# A minibinder for a Bacteroidota tetratricopeptide repeat protein

The binder covers a stretch of helices and connecting loops on its target, a tetratricopeptide repeat protein from Bacteroidota. This surface mixes methionines, aromatic rings and other hydrophobic side chains with polar and charged groups. Every structure and outcome below is computed, and none of these binders has been made or assayed.

Target sequence: MKTKLMILSITLISLVVWNMQAKGQQDPYTSAMKSAIELMEQALEPGELAESANRFERIATAEKSKWMPYYYASYSLVSMSYDEGDGAQRDLILDRAQELLDQALELEPKESELHVLQAFLYPSRILVDPMGRGMTYIEKMFASLEKAKSLNPENPRSYFLEGVNKLNLPPSFGGGADVAKPILEEALVKFEAFTNEDPLWPSWGEKDTRTELEKLQ

Starting binder, 90 residues: MEEIKEKVRELLKELDEIEDEDEIVKYMKEFLRNMLEFLLEKADTGDKEEFKKRFDFLEKLYHNPAKFKEAFEGWLEYVENWVRVFGRKN

Backbone model:
């Protein structure tokens, strides 16, 4: 009796441990991506964003058919560019970011997040030469957001970027708080409703949406 | 639409005839030129009422230096806000 109960107990414990290990196991791609995304999200210095971009580029080299390593490499560089003070250096960073984004677009031309990232890139181009690039890149930025909304009207980042850009654009240029506030409110509703089964899916913009809306109260 | 496009071309000609007296005038001319040229580029693909609304705004800027100064200052603040919102160093 005791020996059969002990064997049964050992067998059950072993099965639970195997099930826990099997359920906890992630493939090397997902693990590498999660590690690089964490580095990217916690980065405060340009060097940390450059490192996250390099990690994503190495993953892209190993997983050439996956769009997300190209996306996050580009996103890291675009984010880094907003803190770059030298215009020529900013353009070099953005040229590389555009190349990576173009590779992601070749893989998934109808992914709304890629058109959002394109829109996120354009304002940094304007910062290089505000007078010479201003109107051309603003219109390209809003056109990319309209494309992203047409591809996925539930993508909250499209509305976040639209709202922020309208908020700070003078009313004479079609912006201002009255235009932007309802757009940012819609973005927040979309953020709260947004779900995705992919643990690697982009999640940025909600905190900034809340911050900007709080300023308008 | 062809009538409004012709008005845009006429304003571009007038803009080119203004002397570049200093750096500020040069920047303001370049700003307005780029906006008008982009408007022409989009003329056949955009909404006609939106095109007219944007041209009327630009024409008012050309004829009203105080309004132009206000728009120009708003544009510079807009540029700074991208760094404020999207930068990570703050």
């Amino acid at each position: 009796m005791k020996t059969k109960l002990m064997i049964l107990s050992i067998t059950l414990i072993s099965l639970v441990v195997w099930n826990m290990q099997a359920k906890g196991q992630q493939d090397p791609y997902t693990s590498a991506m999660k590690s690089a995304i964490e580095l990217m999200e916690q980065a405060l210095e340009p060097g940390e964003l450059a490192e996250s971009a390099n990690r994503f580029e190495r993953i892209a080299t190993a997983e050439k058919s996956k769009w997300m390593p190209y996306y996050y490499a580009s996103y890291s560089l675009v984010s880094m560019s907003y803190d770059e003070g030298d215009g020529a250096q900013r353009d070099l960073i953005l040229d590389r970011a555009q190349e990576l984004l173009d590779q992601a677009l070749e893989l998934e031309p109808k992914e709304s997040e890629l058109h959002v990232l394109q829109a996120f890139l354009y304002p940094s181009r304007i910062l290089v030469d505000p007078m010479g690039r201003g109107m051309t890149y603003i219109e390209k930025m809003f056109a990319s957001l309209e494309k992203a909304k047409s591809l996925n009207p539930e993508n909250p980042r499209s509305y976040f970027l639209e709202g922020v850009n309208k908020l700070n654009l003078p009313p004479s240029f079609g912006g201002g708080a009255d235009v932007a506030k309802p757009i940012l409110e819609e973005a927040l509703v979309k953020f709260e409703a947004f779900t995705n089964e992919d643990p690697l899916w982009p999640s940025w913009g909600e905190k900034d949406t809340r911050t900007e809306l709080e300023k308008l109260q | 639409m062809e009538e409004i496009k012709e008005k845009v071309r006429e304003l571009l000609k007038e803009l080119d005839e203004i002397e570049d007296e200093d750096e500020i005038v040069k920047y303001m001319k370049e700003f307005l030129r780029n906006m008008l040229e982009f408007l022409l580029e989009k003329a056949d693909t955009g909404d006609k009422e939106e095109f007219k609304k944007r041209f009327d705004f630009l024409e008012k800027l050309y004829h009203n230096p105080a309004k132009f100064k206000e728009a120009f200052e708003g544009w510079l603040e807009y540029v700074e806000n991208w760094v404020r919102v999207f930068g990570r160093k703050n």

## 1. F86M + K89L

Note on F86M + K89L: predicted binding goes down relative to the starting design. There, binder Phe86 on helix 4 rests among target Tyr82, Phe120, Phe160 and Leu161, while binder Lys89, in the tail, lies against target Pro46 and Asp83. The mutant cannot be placed reliably. Methionine may fill the aromatic patch less well than a ring, but the two changes are not separated.

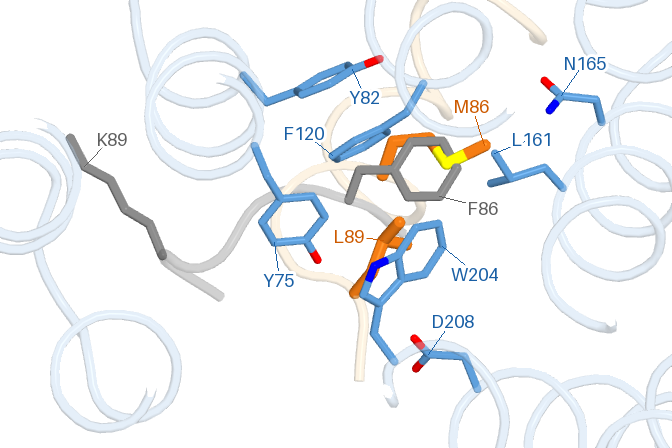
F86M + K89L, with old side chains in gray, new ones in orange and target residues, including Tyr82, Phe120 and Leu161, in blue. These views use one predicted model apiece and draw its polar contacts as dashes; the discussion ignores those that don't recur across predictions.

## 2. E30M + F38Q + R84Q + R88Q

In silico, E30M + F38Q + R84Q + R88Q should lower affinity sharply. In the starting design, binder Arg84 forms a salt bridge with target Glu212, binder Arg88 hydrogen-bonds to the backbone of target Met40 and Ala43, and binder Phe38 covers target Met135. Shorter, neutral glutamines probably cannot stand in for the arginines, although the mutant has no dependable structure to confirm this.

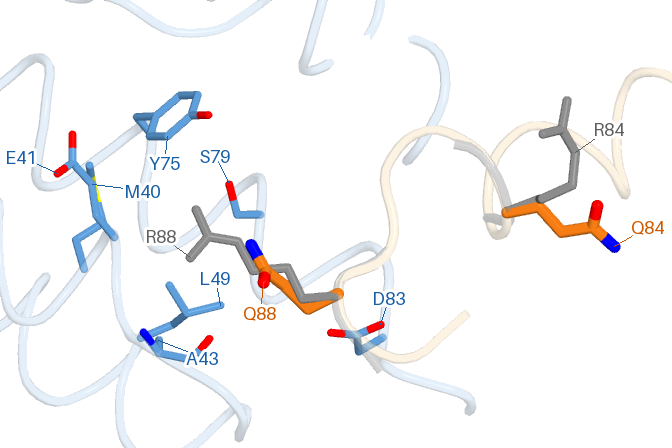
R88Q and R84Q, shown with target residues including Met40, Ala43, Leu49 and Asp83.

## 3. F38I + Y78E + V83M + K89R

With F38I + Y78E + V83M + K89R on the binder, predicted affinity decreases relative to the start. Binder Met83 and Arg89 keep the old contacts, but Ile38 and Glu78 make no lasting ones. Binder Tyr78 had touched target Ile138, Asn168 and Leu169 and hydrogen-bonded to target Asn165. A carboxylate probably suits that partly greasy site poorly, though the loss at binder position 38 may also count.

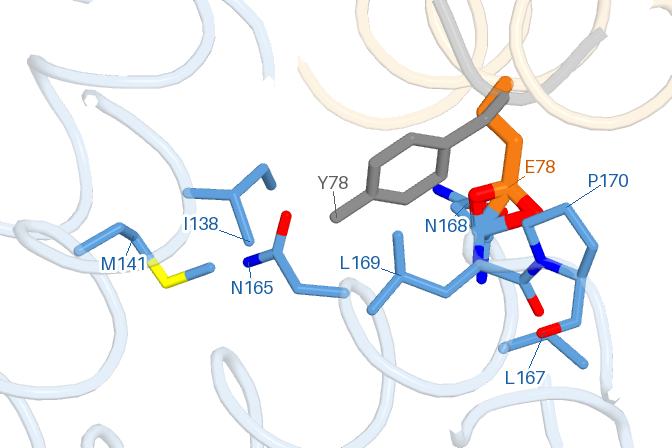
Y78E beside target Ile138, Asn165, Asn168 and Leu169.

## 4. V83F + R88Y

Predicted affinity after V83F + R88Y is greatly reduced, and no trustworthy binding mode emerges. In the start, binder Val83 sits against target Leu127, where phenylalanine may be too bulky. Tyrosine, meanwhile, lacks the guanidinium group with which binder Arg88 can donate hydrogen bonds to the target backbone. Either change could be responsible.

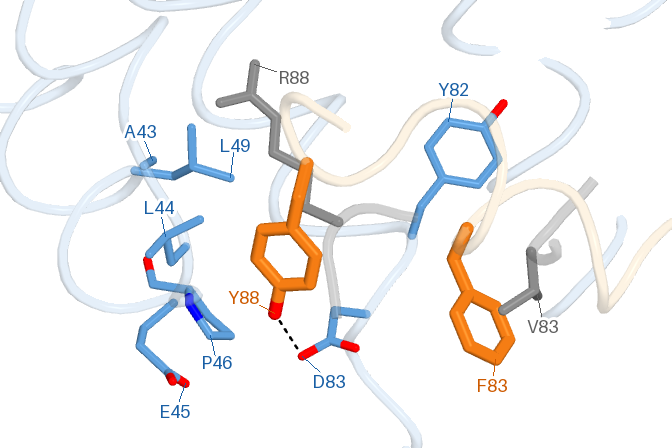
R88Y and V83F, shown with target Ala43, Leu49, Tyr82 and Asp83.

## 5. F38A + R54F + Y78E + W82F

Note on F38A + R54F + Y78E + W82F: modelled binding falls steeply, so the starting design remains the best so far. Binder Arg54 only grazes the target, but the other three residues are aromatic contacts. Among them, binder Trp82 lies on target Pro123, Ile126 and Leu127 and hydrogen-bonds to target Asn165. The mutant's placement is uncertain, and lost hydrophobic coverage is a plausible cause of the drop.

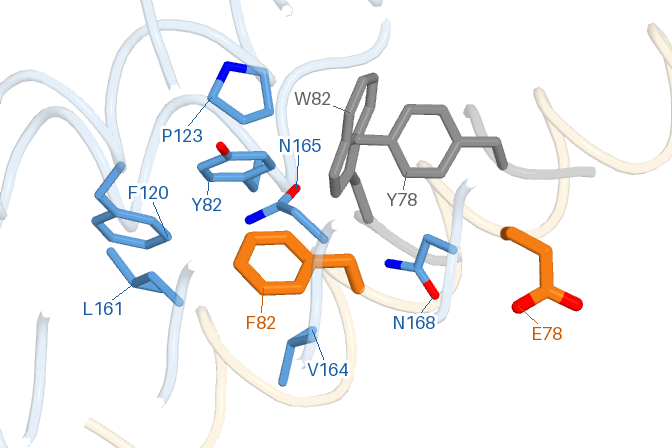
W82F and Y78E near target Pro123, Val164, Asn165 and Asn168.

## 6. H63N + V85R

In silico, H63N + V85R should raise affinity over the start. Binder Val85 touches only target Val164. Arginine keeps that contact and adds a salt bridge to target Glu212 and a hydrogen bond to target Asn168, although binder Asn81 and Trp82 lose hydrogen bonds. Binder position 63 has no persistent contact either way, which makes the arginine's reach and charge the likelier explanation. Both changes carry forward.

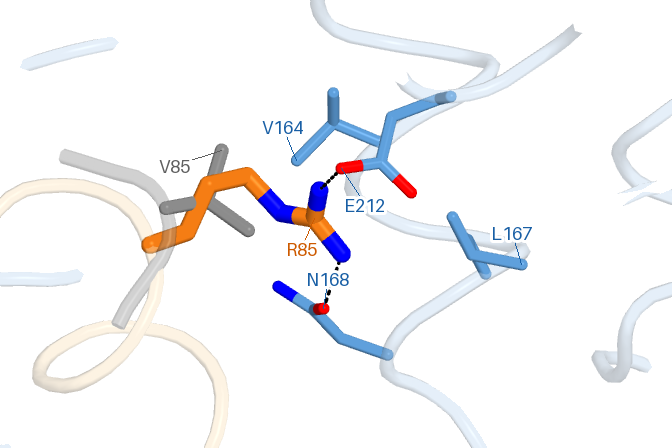
V85R with target Val164, Leu167, Asn168 and Glu212.

## 7. Y27Q + M28Q + F38T + W75Y

With Y27Q + M28Q + F38T + W75Y, computed affinity increases over mutant 6. Binder Thr38 stays on target Met135 and hydrogen-bonds to target Thr136. Nearby, binder Asn34 gains hydrogen bonds to target Thr136 and the backbone of target Gly134 and Met135, perhaps because a smaller neighbor lets it approach. Binder Tyr75 retains the bond to the backbone of target Pro130, binder Gln27 settles against target Met131, and binder Gln28 stays off the interface. All four changes are kept, with no single one shown to be responsible.

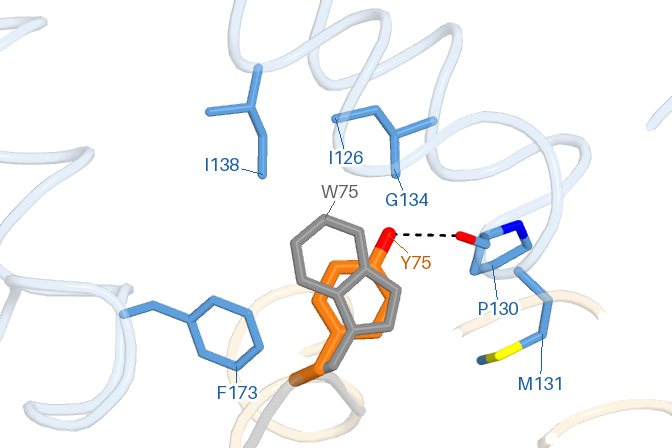
W75Y among target Pro130, Met131, Gly134 and Ile138.

## 8. E30M + Y75E + F86Y + K89R

Expected affinity after E30M + Y75E + F86Y + K89R is far below that of mutant 7, and the complex is too uncertain to read. Glutamate puts a charge where binder Tyr75 lies on target Pro130, Met131 and Gly134, and burying it there would probably be costly. The hydroxyl added to binder Phe86 may also fit its hydrophobic surroundings poorly.

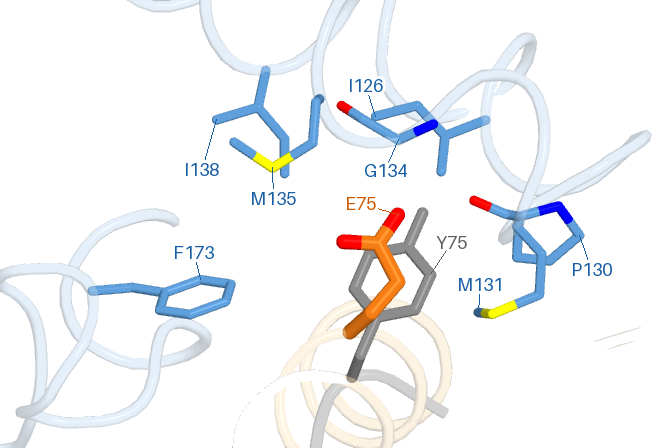
Y75E with target Pro130, Met131, Gly134 and Phe173.

## 9. N34Q + W82T + R85Y + F86L

Note on N34Q + W82T + R85Y + F86L: predicted binding goes down against mutant 7. Of the hydrogen bonds made by binder Asn34, the longer glutamine keeps only that to the backbone of target Met135. Binder Tyr85 loses the salt bridge to target Glu212, while binder Thr82 and Leu86 cover less hydrophobic surface than the rings they replace. Any of these losses could contribute.

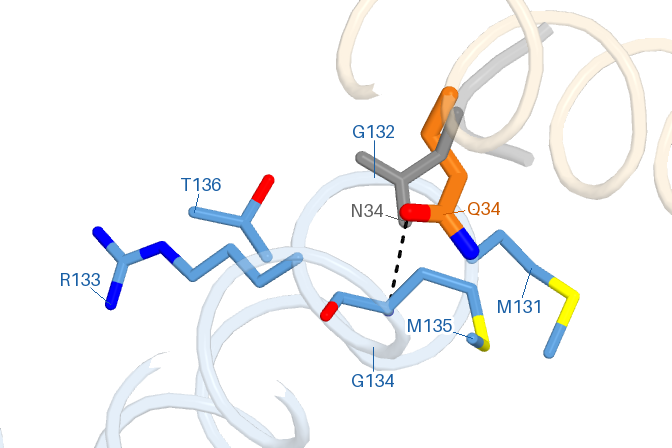
N34Q alongside the target segment from Met131 to Thr136.

## 10. E30K

In silico, E30K should raise affinity over mutant 7. Binder Glu30 sits close to target Asp129, bringing negative charges together. Lysine forms a salt bridge there instead and still leans on target Met131, which binder Leu76 now also touches. As the only change, E30K earns the credit, most likely by turning repulsion into attraction. This becomes the best design so far.

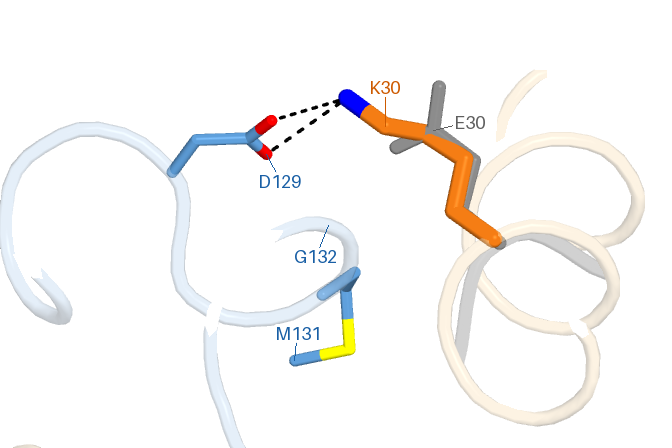
E30K next to target Asp129, Met131 and Gly132.

## 11. G87R + R88Y

With G87R + R88Y, modelled affinity decreases relative to mutant 10. Neither new residue holds on to the target. The contacts of binder Arg88 with target Met40, Ala43, Leu49 and Asp83 disappear, as does the backbone hydrogen bond from binder Lys89 to target Asp83. An arginine one position earlier apparently cannot substitute, and losing the flexible glycine may also alter the tail's path.

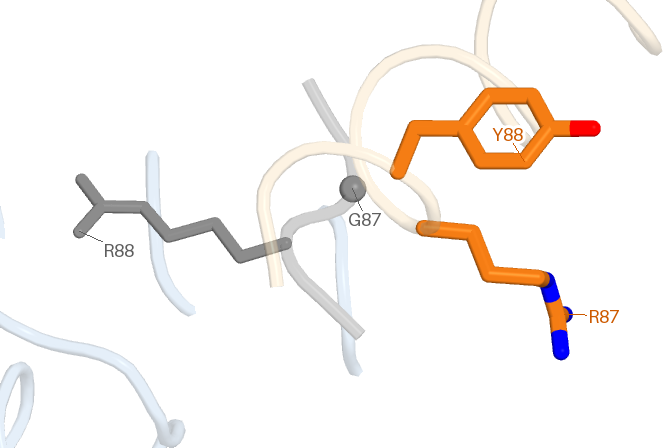
R88Y and G87R, with the old binder superimposed on the new pose and no target residue near enough to draw.

## 12. M35I + K60S + Y75M + W82I

Predicted affinity after M35I + K60S + Y75M + W82I is improved over mutant 10. Binder Met75 gives up the hydrogen bond to target Pro130 but extends its packing to target Ile138 and Phe173, and binder Lys42 gains a salt bridge with target Glu139. These gains may outweigh the losses: binder Ile82 touches only target Tyr82, and binder Ile35 only target Met135. Binder position 60 remains off the interface. The four changes carry forward together.

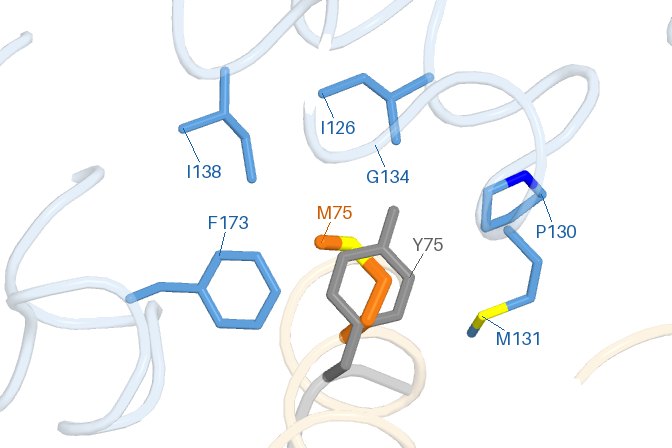
Y75M among target Pro130, Met131, Ile138 and Phe173.

## 13. E70D + A71S + Y78F + K89P

Note on E70D + A71S + Y78F + K89P: computed binding goes down from mutant 12. The shorter binder Asp70 loses the hydrogen bond to target Ser172, and binder Phe78 lacks the hydroxyl for bonding to target Asn165. Binder Pro89 shifts to target Phe120, Phe160 and Trp204, and the tail's backbone bonds to target Asp83 break. New packing, including binder Ser71 against target Phe173, seems not to repay these polar losses.

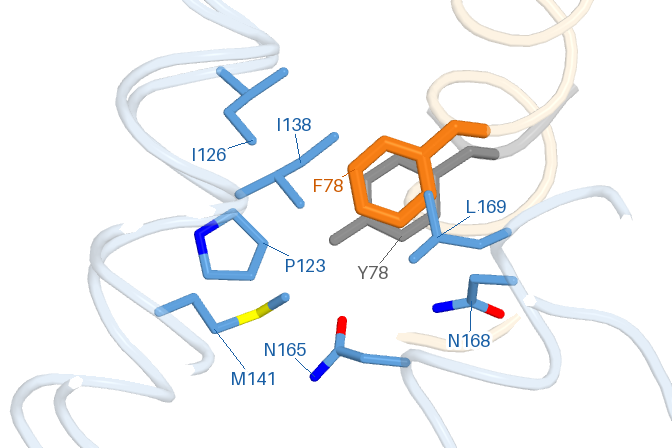
Y78F with target Ile138, Asn165, Asn168 and Leu169.

## 14. F31L + I82G

In silico, F31L + I82G should lower affinity far below that of mutant 12. Binder Leu31 keeps target Met131 but loses target Phe173. Binder Gly82 makes a backbone hydrogen bond to target Asn168, yet has no side chain to rest on target Tyr82. Glycine also tends to destabilize helices, so it may loosen the binder's helix 4.

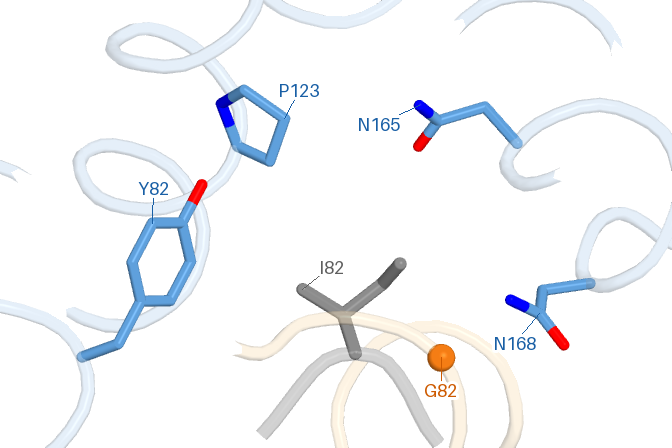
I82G near target Tyr82, Pro123, Asn165 and Asn168.

## 15. F31L + M75Y

With F31L + M75Y, predicted affinity decreases relative to mutant 12. Binder Leu31 again misses target Phe173. Binder Tyr75 recovers the bond to target Pro130 but leaves target Ile138, and the salt bridge between binder Lys42 and target Glu139 is lost. Since mutant 14 shares F31L and falls further, I82G appears more harmful than M75Y, while the cost of F31L alone is unknown.

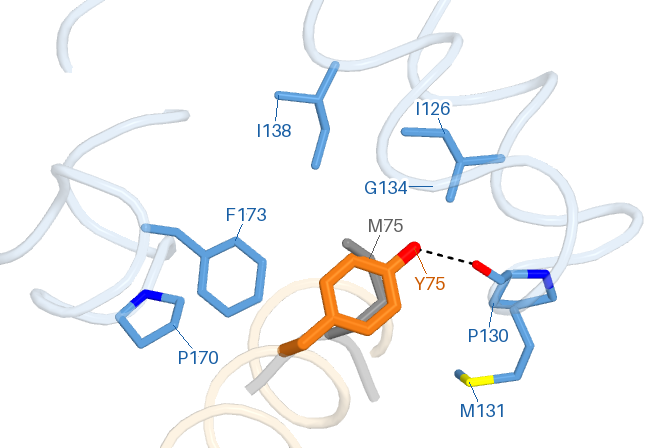
M75Y beside target Pro130, Met131, Ile138 and Phe173.

## 16. Y62F

Expected affinity after Y62F is essentially unchanged. Binder position 62, on helix 3, makes no sustained contact with the target as either tyrosine or phenylalanine, so the hydroxyl probably matters little to the interface. The change is not kept.

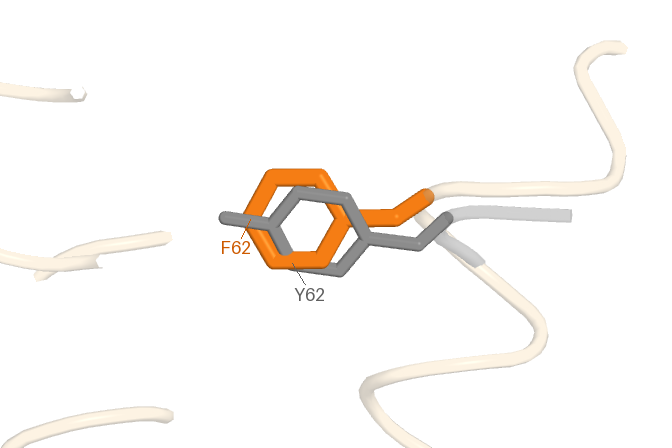
Y62F, with no target residue close enough to show.

## The best design

Mutant 12 is the best overall, and its predicted binding is far better than that of the start. It carries Y27Q + M28Q + E30K + M35I + F38T + K60S + H63N + W75M + W82I + V85R.

Final sequence: MEEIKEKVRELLKELDEIEDEDEIVKQQKKFLRNILETLLEKADTGDKEEFKKRFDFLESLYNNPAKFKEAFEGMLEYVENIVRRFGRKN

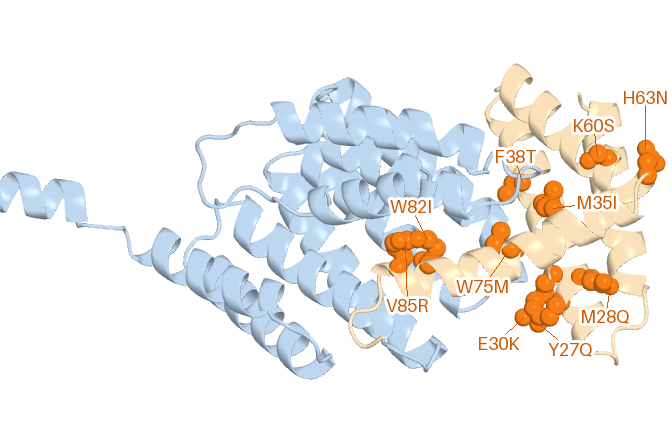
The whole final complex, with the target in pale blue, the binder in pale orange and side chains that differ from the start as orange spheres.

## What this target wants from a binder

Along the binder's helix 2, the predictions favor a positive charge at position 30 facing target Asp129, the only gain traced to a single change. They also favor binder Phe31 against target Met131 and Phe173, and compact polar residues, binder Asn34 and Thr38, that hydrogen-bond to the target between Gly132 and Thr136. Binder Lys42 and Arg54 complement target Glu139.

Along helix 4, the favored binder has an uncharged, hydrophobic residue at position 75, with methionine in the best combination, and Tyr78 bonding to target Asn165. Binder position 82 accepts tryptophan or isoleucine, binder Arg85 pairs with target Glu212, and binder Phe86 fills the patch around target Tyr82 and Phe120. In the tail, the models favor binder Arg88 reaching the backbone of target Met40 and Ala43, with the backbone of binder residues 88 and 89 bonded to target Asp83.

The predictions disfavor binders with glutamate at position 75 or 78, glycine at 82, or replacements for Phe31, Asn34, Phe86 or Arg88. These cautions all come from mutants with several changes, so the cost of each one remains an inference.